Student: A tryptophan on one strand of our target, a BrnT family toxin, stands out at the site this nanobody covers.

The target is: MFEWDKEKNTLNVEKHGIGFSLAVRIFDGPVLTWIDDRNDYAETRYHSIGQIDGLVVLAVIHTDRAGNTRLISARPANRRGRRCYDEEVRKRVDP

The starting binder is: EVQLLESGGGLVQPGGSLRLSCAASGFTFSDYYMSWVRQAPGKGPEWVSGIDTDGSTTYYAASVKGRFTISRDNSKNTLYLQMNSLRAEDTAVYYCARSRHKNTIMLNKPRGQGTLVTVSS

The predicted pose of the binder on its target:
């Protein structure tokens, strides 16, 4: 389901304090996603904002690789990203 | 080749109803979460509704809840949106989109041509 480059994960922890094994948890709840779908037949790039445990909002860049979600980077969302997440999730009525 | 083909749009008076369809091909439809996204002229894309892979869980924007009903028929590879009690603010081009992840709110314009819904007196 999820995959990543071990070296990129190490660099992401060094740079942002976030491991990819933690970052994938954003997909357990509501996630805002944008795609760049122009001409990448083999690999679509996604930008997602999601929340872990109702506390931490992350911005994650990922691709679809042979049916797996491949993480490229993960970092804390900035204030604008957190506001956007709250606003868009608030617009949805859960079942 | 992945294709999503929207249809069923048209001109309707406020309070009217329309049913949109989205014919899917080029992928295993039943493996994907599906959604409707709309874009009014001069505005950014707006997520409208989503549905899980087997149709058992549906999600709605508050602006359409109670008026719109999303459904799917996996045997026909088709996604539907029943729109009732239409309002002028529902005027937009409607697109369907797919996602591998549940609970995804897609915020970009999908690739298809879409289907135009115009609600006007």
């Amino acid at each position: 389901m999820f995959e990543w480059d071990k070296e990129k994960n190490t660099l992401n922890v060094e740079k942002h304090g976030i491991g990819f094994s933690l970052a994938v948890r954003i997909f357990d709840g509501p996630v805002l996603t944008w795609i760049d779908d122009r001409n990448d037949y083999a690999e679509t790039r996604y930008h997602s904002i999601g929340q872990i445990d109702g506390l931490v909002v992350l911005a994650v860049i990922h691709t679809d690789r042979a049916g797996n979600t491949r993480l490229i980077s993960a970092r804390p969302a900035n204030r604008r990203g957190r506001r956007c997440y709250d606003e868009e999730v608030r617009k949805r009525v859960d079942p | 080749e992945v294709q999503l083909l929207e249809s069923g749009g048209g001109l309707v008076q406020p309070g009217g109803s329309l049913r949109l369809s989205c014919a899917a091909s080029g992928f295993t439809f039943s493996d994907y979460y599906m959604s409707w996204v709309r874009q009014a002229p001069g505005k950014g894309p707006e997520w409208v509704s989503g549905i899980d892979t087997d149709g058992s869980t549906t999600y709605y924007a508050a602006s359409v809840k109670g008026r719109f009903t999303i459904s799917r028929d996996n045997s026909k590879n088709t996604l539907y949106l029943q729109m009732n009690s239409l309002r002028a603010e529902d005027t937009a081009v409607y697109y369907c989109a797919r996602s591998r992840h549940k609970n995804t709110i897609m915020l970009n314009k999908p690739r298809g041509q879409g289907t135009l819904v115009t609600v006007s007196s």

How do they meet?

Tutor: Every structure and outcome we discuss is computed, not measured. Numbering sequentially along each chain, that tryptophan is Trp34. The binder's CDR3 loop runs alongside it, pairing backbone to backbone with target Val31 and Thr33, while CDR2 and the framework meet the target's tail, Lys91 to Pro95.

Student: Would swapping the starting binder for a candidate with arginine 100 to lysine and threonine 104 to valine improve our hit?

Tutor: No, it's predicted to be a lateral change, so the start remains the working design. Binder Arg100 rests against target Gly67, which lysine only grazes. At 104, threonine and valine alike just brush target Val31 and Thr33.

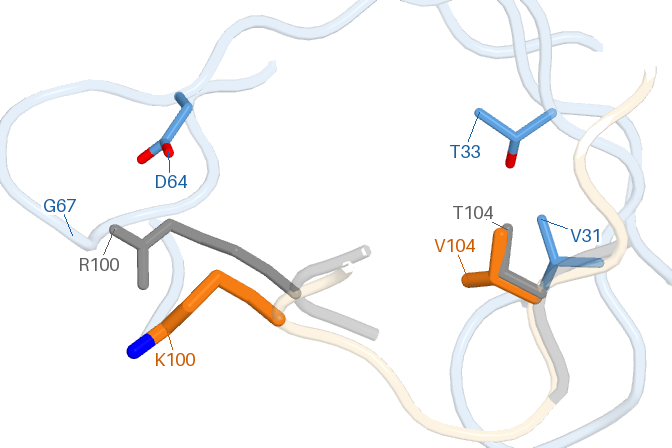
Arginine 100 to lysine and threonine 104 to valine, with old side chains gray, new ones orange, and target Val31, Thr33 and Gly67 blue. These views use one predicted model apiece and draw its polar contacts as dashes; a bond that most other predictions lack is treated as absent in the text.

Student: What would you expect from tyrosine 59 to phenylalanine with isoleucine 105 to histidine?

Tutor: Expect stronger binding, probably, and both mutations are kept. Binder His105 preserves the backbone pairing and adds hydrogen bonds to target Glu88 and Arg92, which isoleucine's hydrocarbon side chain cannot make. In CDR2, Phe59 still touches target Pro95 but leaves Arg92. Binder Asn103 also gains a hydrogen bond to that arginine. The new polar contacts may explain the gain, though neither mutation is tested alone.

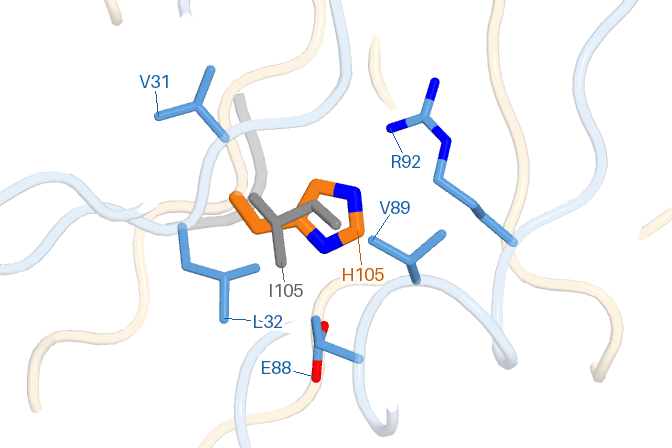
Isoleucine 105 to histidine, near target Leu32, Glu88 and Arg92.

Student: Could asparagine 103 to aspartate with methionine 106 to isoleucine cost the binder some grip?

Tutor: No, the predicted grip tightens, and this becomes the working design. Binder Asp103 turns the hydrogen bond with target Arg92 into a salt bridge, a plausible source of the gain. Binder Ile106, whose branched shape suits a strand, keeps methionine's contacts with target Thr33 and Ile35, though not Tyr46. Meanwhile, binder His105 loses touch with target Glu88.

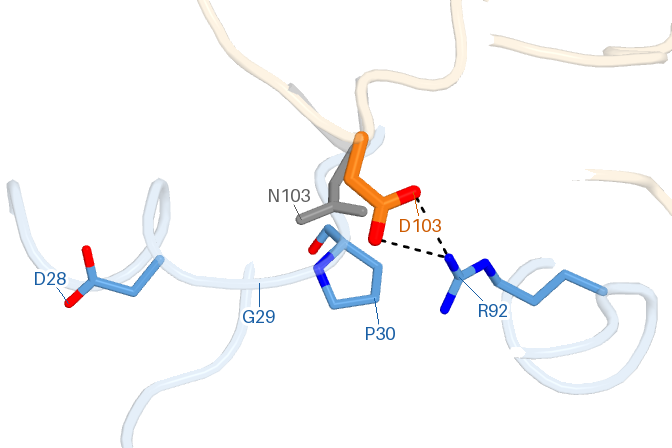
Asparagine 103 to aspartate, beside target Gly29, Pro30 and Arg92.

Student: Could phenylalanine 59 to aspartate with asparagine 108 to methionine weaken the interaction?

Tutor: Yes, it is predicted to weaken it greatly, so neither is kept. No reliable complex emerges, leaving only the old contacts to reason from. Binder Phe59 lies against target Pro95, while binder Asn108 touches target Trp34 and hydrogen-bonds to the backbone of Ile35. Aspartate lacks the ring and methionine the amide, and either loss could matter.

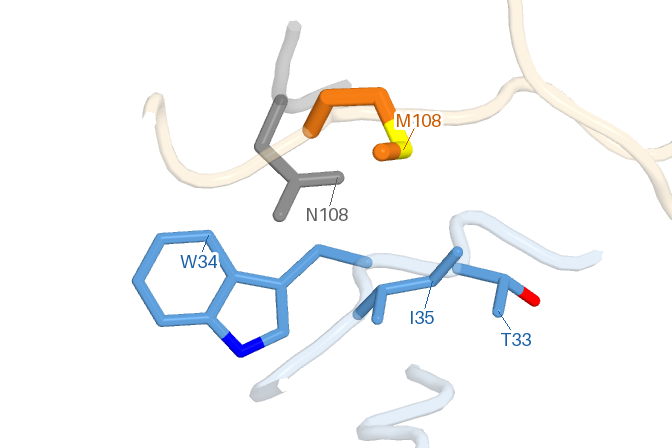
Asparagine 108 to methionine, with target Thr33, Trp34 and Ile35.

Student: Is this binder improved by phenylalanine 59 to tyrosine with leucine 107 to methionine?

Tutor: It appears so, by a large predicted margin, and both join the working design. Binder Met107 keeps leucine's contacts with target Leu32, Trp34 and Glu88, and now nestles against Thr33 as well as bonding to its backbone. Its flexible chain may fit this patch better. The restored Tyr59 meets target Pro95 just as phenylalanine does, but may share the credit.

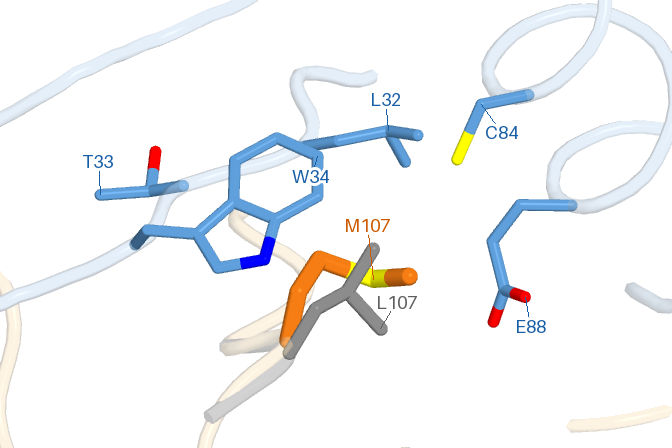
Leucine 107 to methionine, among target Leu32, Thr33, Trp34 and Glu88.

Student: Would trading the working design for one with tyrosine 59 to leucine and aspartate 103 to leucine improve our hit?

Tutor: No, the prediction is a severe setback, and we drop it. The candidate has no dependable placement on the target. It gives up both the ring against target Pro95 and the charge paired with target Arg92, which may be why.

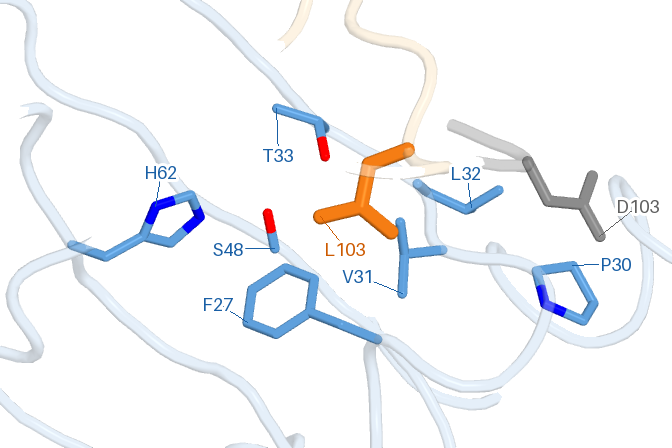
Aspartate 103 to leucine, overlaid on the earlier pose near target Pro30, Val31 and Leu32.

Student: What would you expect from lysine 102 to histidine with asparagine 108 to methionine?

Tutor: Expect much weaker binding, likely, so the working design stays. Binder Lys102 lies against the acidic target Asp28, where a mostly neutral histidine may do less well, but the new contacts are too uncertain to read. Met108 has now appeared in two poor candidates, hinting that asparagine's hydrogen bond matters.

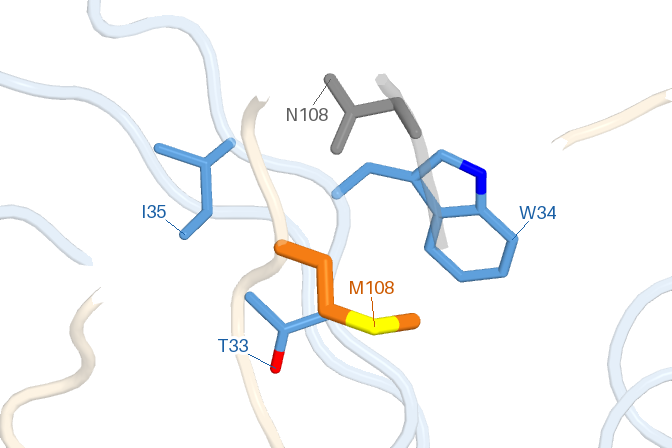
Asparagine 108 to methionine, superimposed on the earlier pose beside target Trp34 and Ile35.

Student: Could aspartate 103 to glutamate with histidine 105 to isoleucine loosen the binder's grip?

Tutor: No, the modelled grip stays about as before, and the working design is unchanged. Binder Glu103 retains the salt bridge to target Arg92 and also leans against it. Binder Ile105 keeps the backbone pairing and the contact with target Leu32, but loses Glu88 and Arg92. Either the mutations offset each other or histidine's extra contacts are dispensable here.

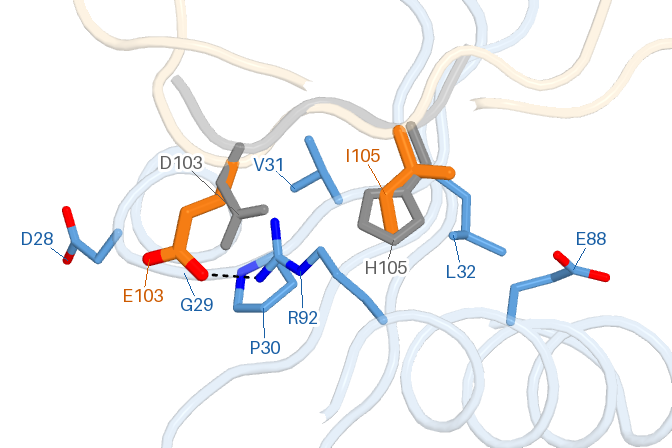
Aspartate 103 to glutamate and histidine 105 to isoleucine, with target Pro30, Leu32, Glu88 and Arg92.

Student: Could threonine 57 to leucine with tyrosine 59 to arginine weaken the interaction?

Tutor: Yes, a sharp weakening is predicted, and both are discarded. The two original CDR2 residues touch target Pro95. Leu57 finds no lasting partner, and Arg59 brings a positive charge close to target Arg92. The binder shifts, and its Asp103 comes away from target Gly29 and Pro30. Charge repulsion is a reasonable suspect.

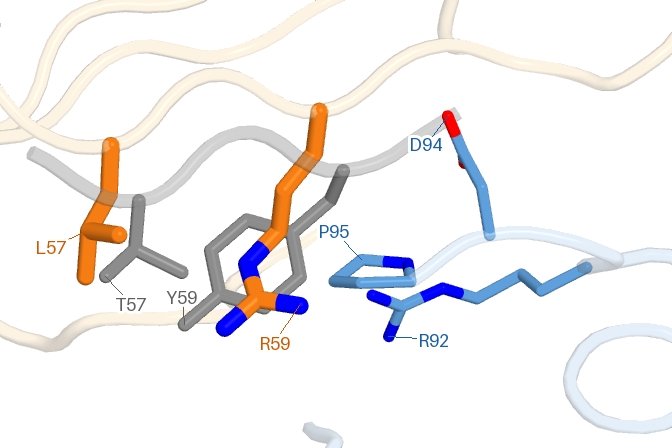
Threonine 57 to leucine and tyrosine 59 to arginine, near target Arg92, Asp94 and Pro95.

Student: Is the binder improved by isoleucine 106 to tyrosine with asparagine 108 to proline?

Tutor: It appears not; predicted binding worsens greatly, so neither stays. There is no trustworthy pose to inspect. Tyrosine may be too bulky for isoleucine's place against target Thr33 and Ile35. Proline constrains the loop and cannot reproduce asparagine's hydrogen bond to the target backbone.

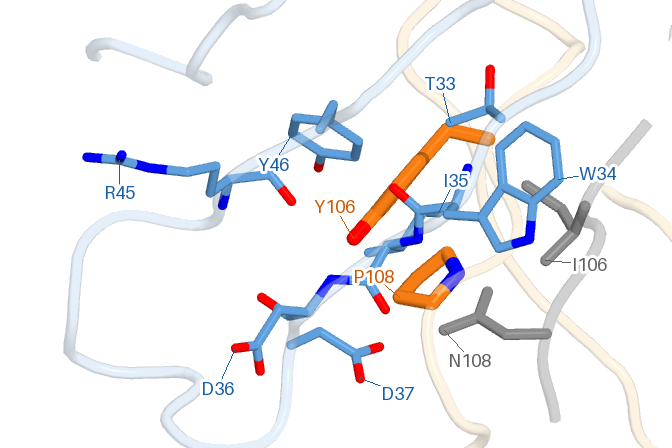
Isoleucine 106 to tyrosine and asparagine 108 to proline, overlaid on the earlier pose along target Thr33, Trp34 and Ile35.

Student: Would switching to a candidate with methionine 107 to leucine and asparagine 108 to leucine improve our hit?

Tutor: No, it's a large computed setback, and we keep the working design. The complex is left unresolved. Earlier designs dock with Leu107, so suspicion falls more on binder Leu108, which is close to asparagine in size but has no polar group to offer the backbone of target Ile35.

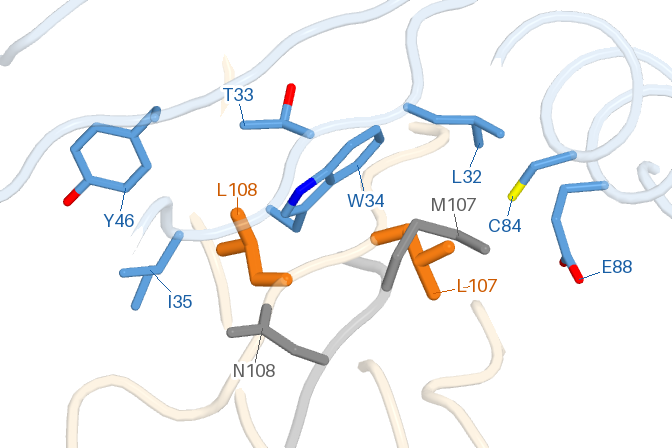
Methionine 107 and asparagine 108 each to leucine, with target Leu32, Trp34, Ile35 and Glu88.

Student: What would you expect from tyrosine 32 to methionine with methionine 107 to valine?

Tutor: Expect weaker binding, likely, and neither is carried forward. Binder Val107 holds the backbone bond and still touches target Leu32 and Trp34, but no longer fits against Thr33 or Glu88, perhaps because it is too short. In CDR1, Met32 loses tyrosine's faint contact with target Asp64. Binder Arg100 gains a salt bridge to that aspartate, apparently too little to compensate.

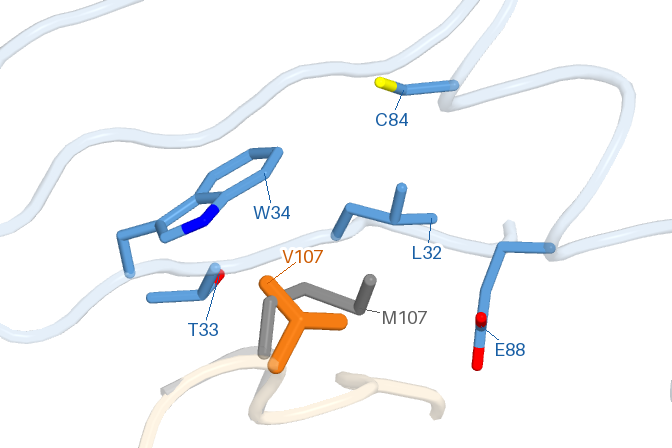
Methionine 107 to valine, among target Leu32, Thr33, Trp34 and Glu88.

Student: Could aspartate 103 to leucine with threonine 104 to isoleucine cost some grip?

Tutor: Yes, the predicted grip loosens a great deal, so both are dropped. Binder Leu103 keeps the contacts with target Gly29 and Pro30 and the backbone bond to Val31, while binder Ile104 touches target Phe27 in addition to Val31. The visible loss is the salt bridge to target Arg92, suggesting that extra nonpolar contact is a poor substitute.

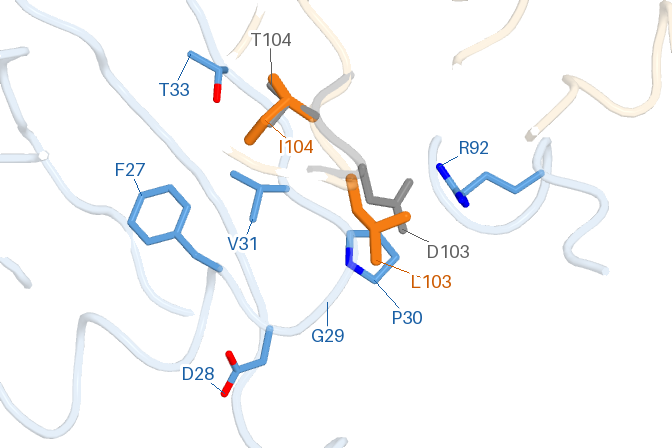
Aspartate 103 to leucine and threonine 104 to isoleucine, with target Phe27, Pro30, Val31 and Arg92.

Student: Could lysine 102 to tyrosine with methionine 107 to tyrosine weaken the interaction?

Tutor: Yes, it is expected to weaken it severely, and the working design stands. No convincing arrangement is found. A rigid ring may not fit where methionine threads among target Leu32, Trp34 and Glu88, and removing the lysine beside target Asp28 could also hurt.

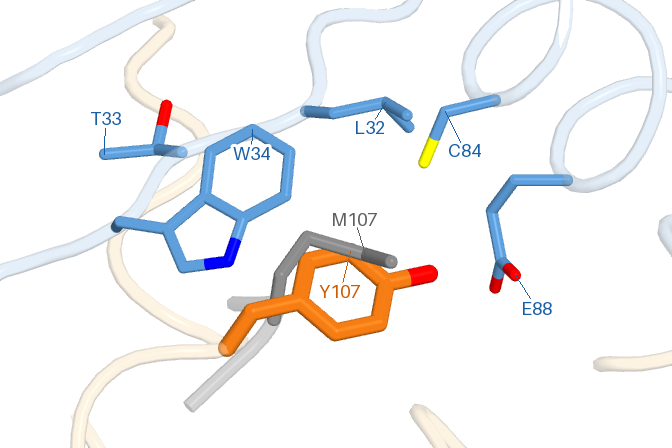
Methionine 107 to tyrosine, superimposed on the earlier pose among target Leu32, Trp34 and Glu88.

Student: Is the binder improved by isoleucine 106 to arginine with asparagine 108 to tyrosine?

Tutor: It appears not; computed binding is far worse, and neither is adopted. The binder's position is uncertain, so I can only infer why. Arginine puts a charge beside the nonpolar target Ile35, and tyrosine replaces the small amide bonded to that residue's backbone with a large ring.

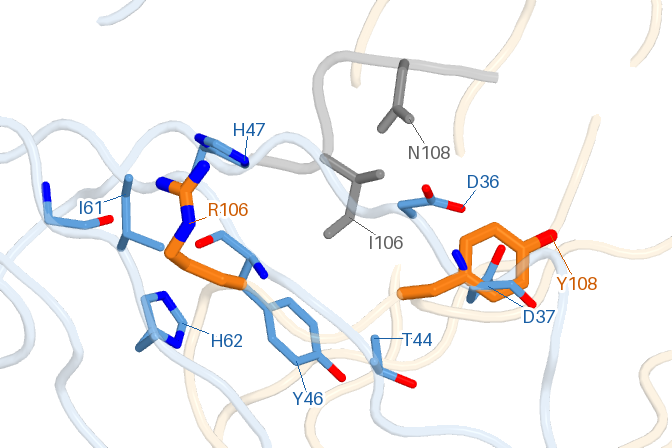
Isoleucine 106 to arginine and asparagine 108 to tyrosine, overlaid on the earlier pose near target Asp36, Asp37 and Tyr46.

Student: Would swapping in tyrosine 32 to arginine and arginine 100 to serine improve our hit?

Tutor: No, a major setback is predicted, so both are left out. This candidate yields no credible complex. Binder Arg100 rests on target Gly67 and hydrogen-bonds to its backbone, which serine may be too short to reach. Binder Tyr32 only skims target Asp64, so its contacts say little about what arginine does there.

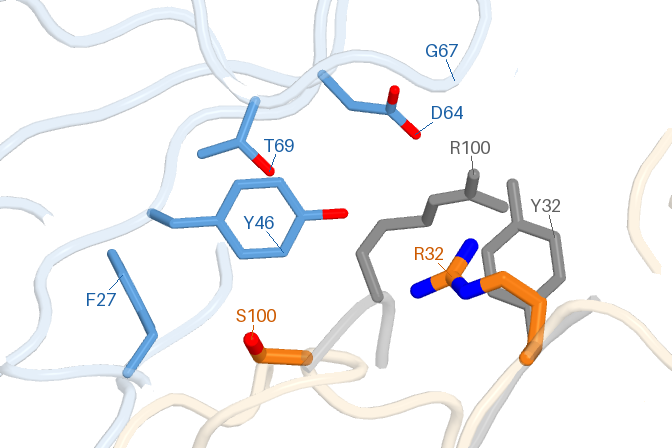
Tyrosine 32 to arginine and arginine 100 to serine, placed on the earlier pose with target Asp64, Gly67 and Thr69.

Student: Which design comes out best overall?

Tutor: The one carrying asparagine 103 to aspartate, isoleucine 105 to histidine, methionine 106 to isoleucine and leucine 107 to methionine. It is predicted to bind far better than the start, with a confidently modelled interface.

Its sequence is: EVQLLESGGGLVQPGGSLRLSCAASGFTFSDYYMSWVRQAPGKGPEWVSGIDTDGSTTYYAASVKGRFTISRDNSKNTLYLQMNSLRAEDTAVYYCARSRHKDTHIMNKPRGQGTLVTVSS

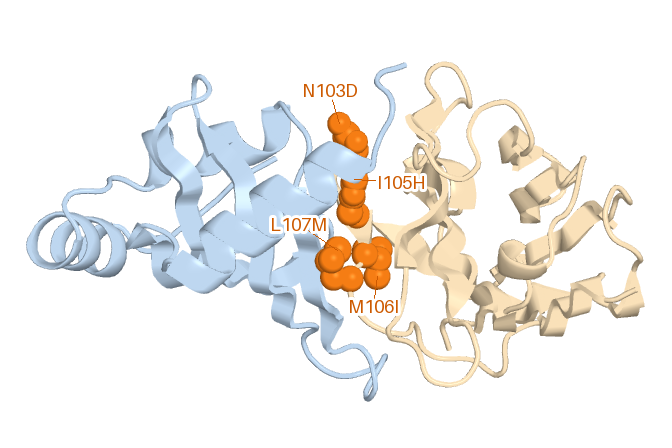
The whole final complex, with the target pale blue, the binder pale orange and side chains that differ from the start as orange spheres.

Student: What does this target want from a binder?

Tutor: The predictions favor a CDR3 that pairs its backbone with target Val31 and Thr33 through binder positions 103, 105 and 107. Since mutations come in pairs, the side-chain preferences are inferences: aspartate or glutamate at 103 for target Arg92, histidine or isoleucine at 105 over target Leu32, a nonpolar residue such as isoleucine at 106, flexible methionine at 107 beside target Trp34, and asparagine at 108 for the backbone of target Ile35. Around that strand, they favor an aromatic ring at 59 against target Pro95 and a long, basic side chain at 100 near target Gly67.

They disfavor a charge at binder position 59, leucine at 103, and tyrosine at 106 or 107. Replacing binder Asn108 looks riskiest, since every candidate that does so is predicted to bind far worse.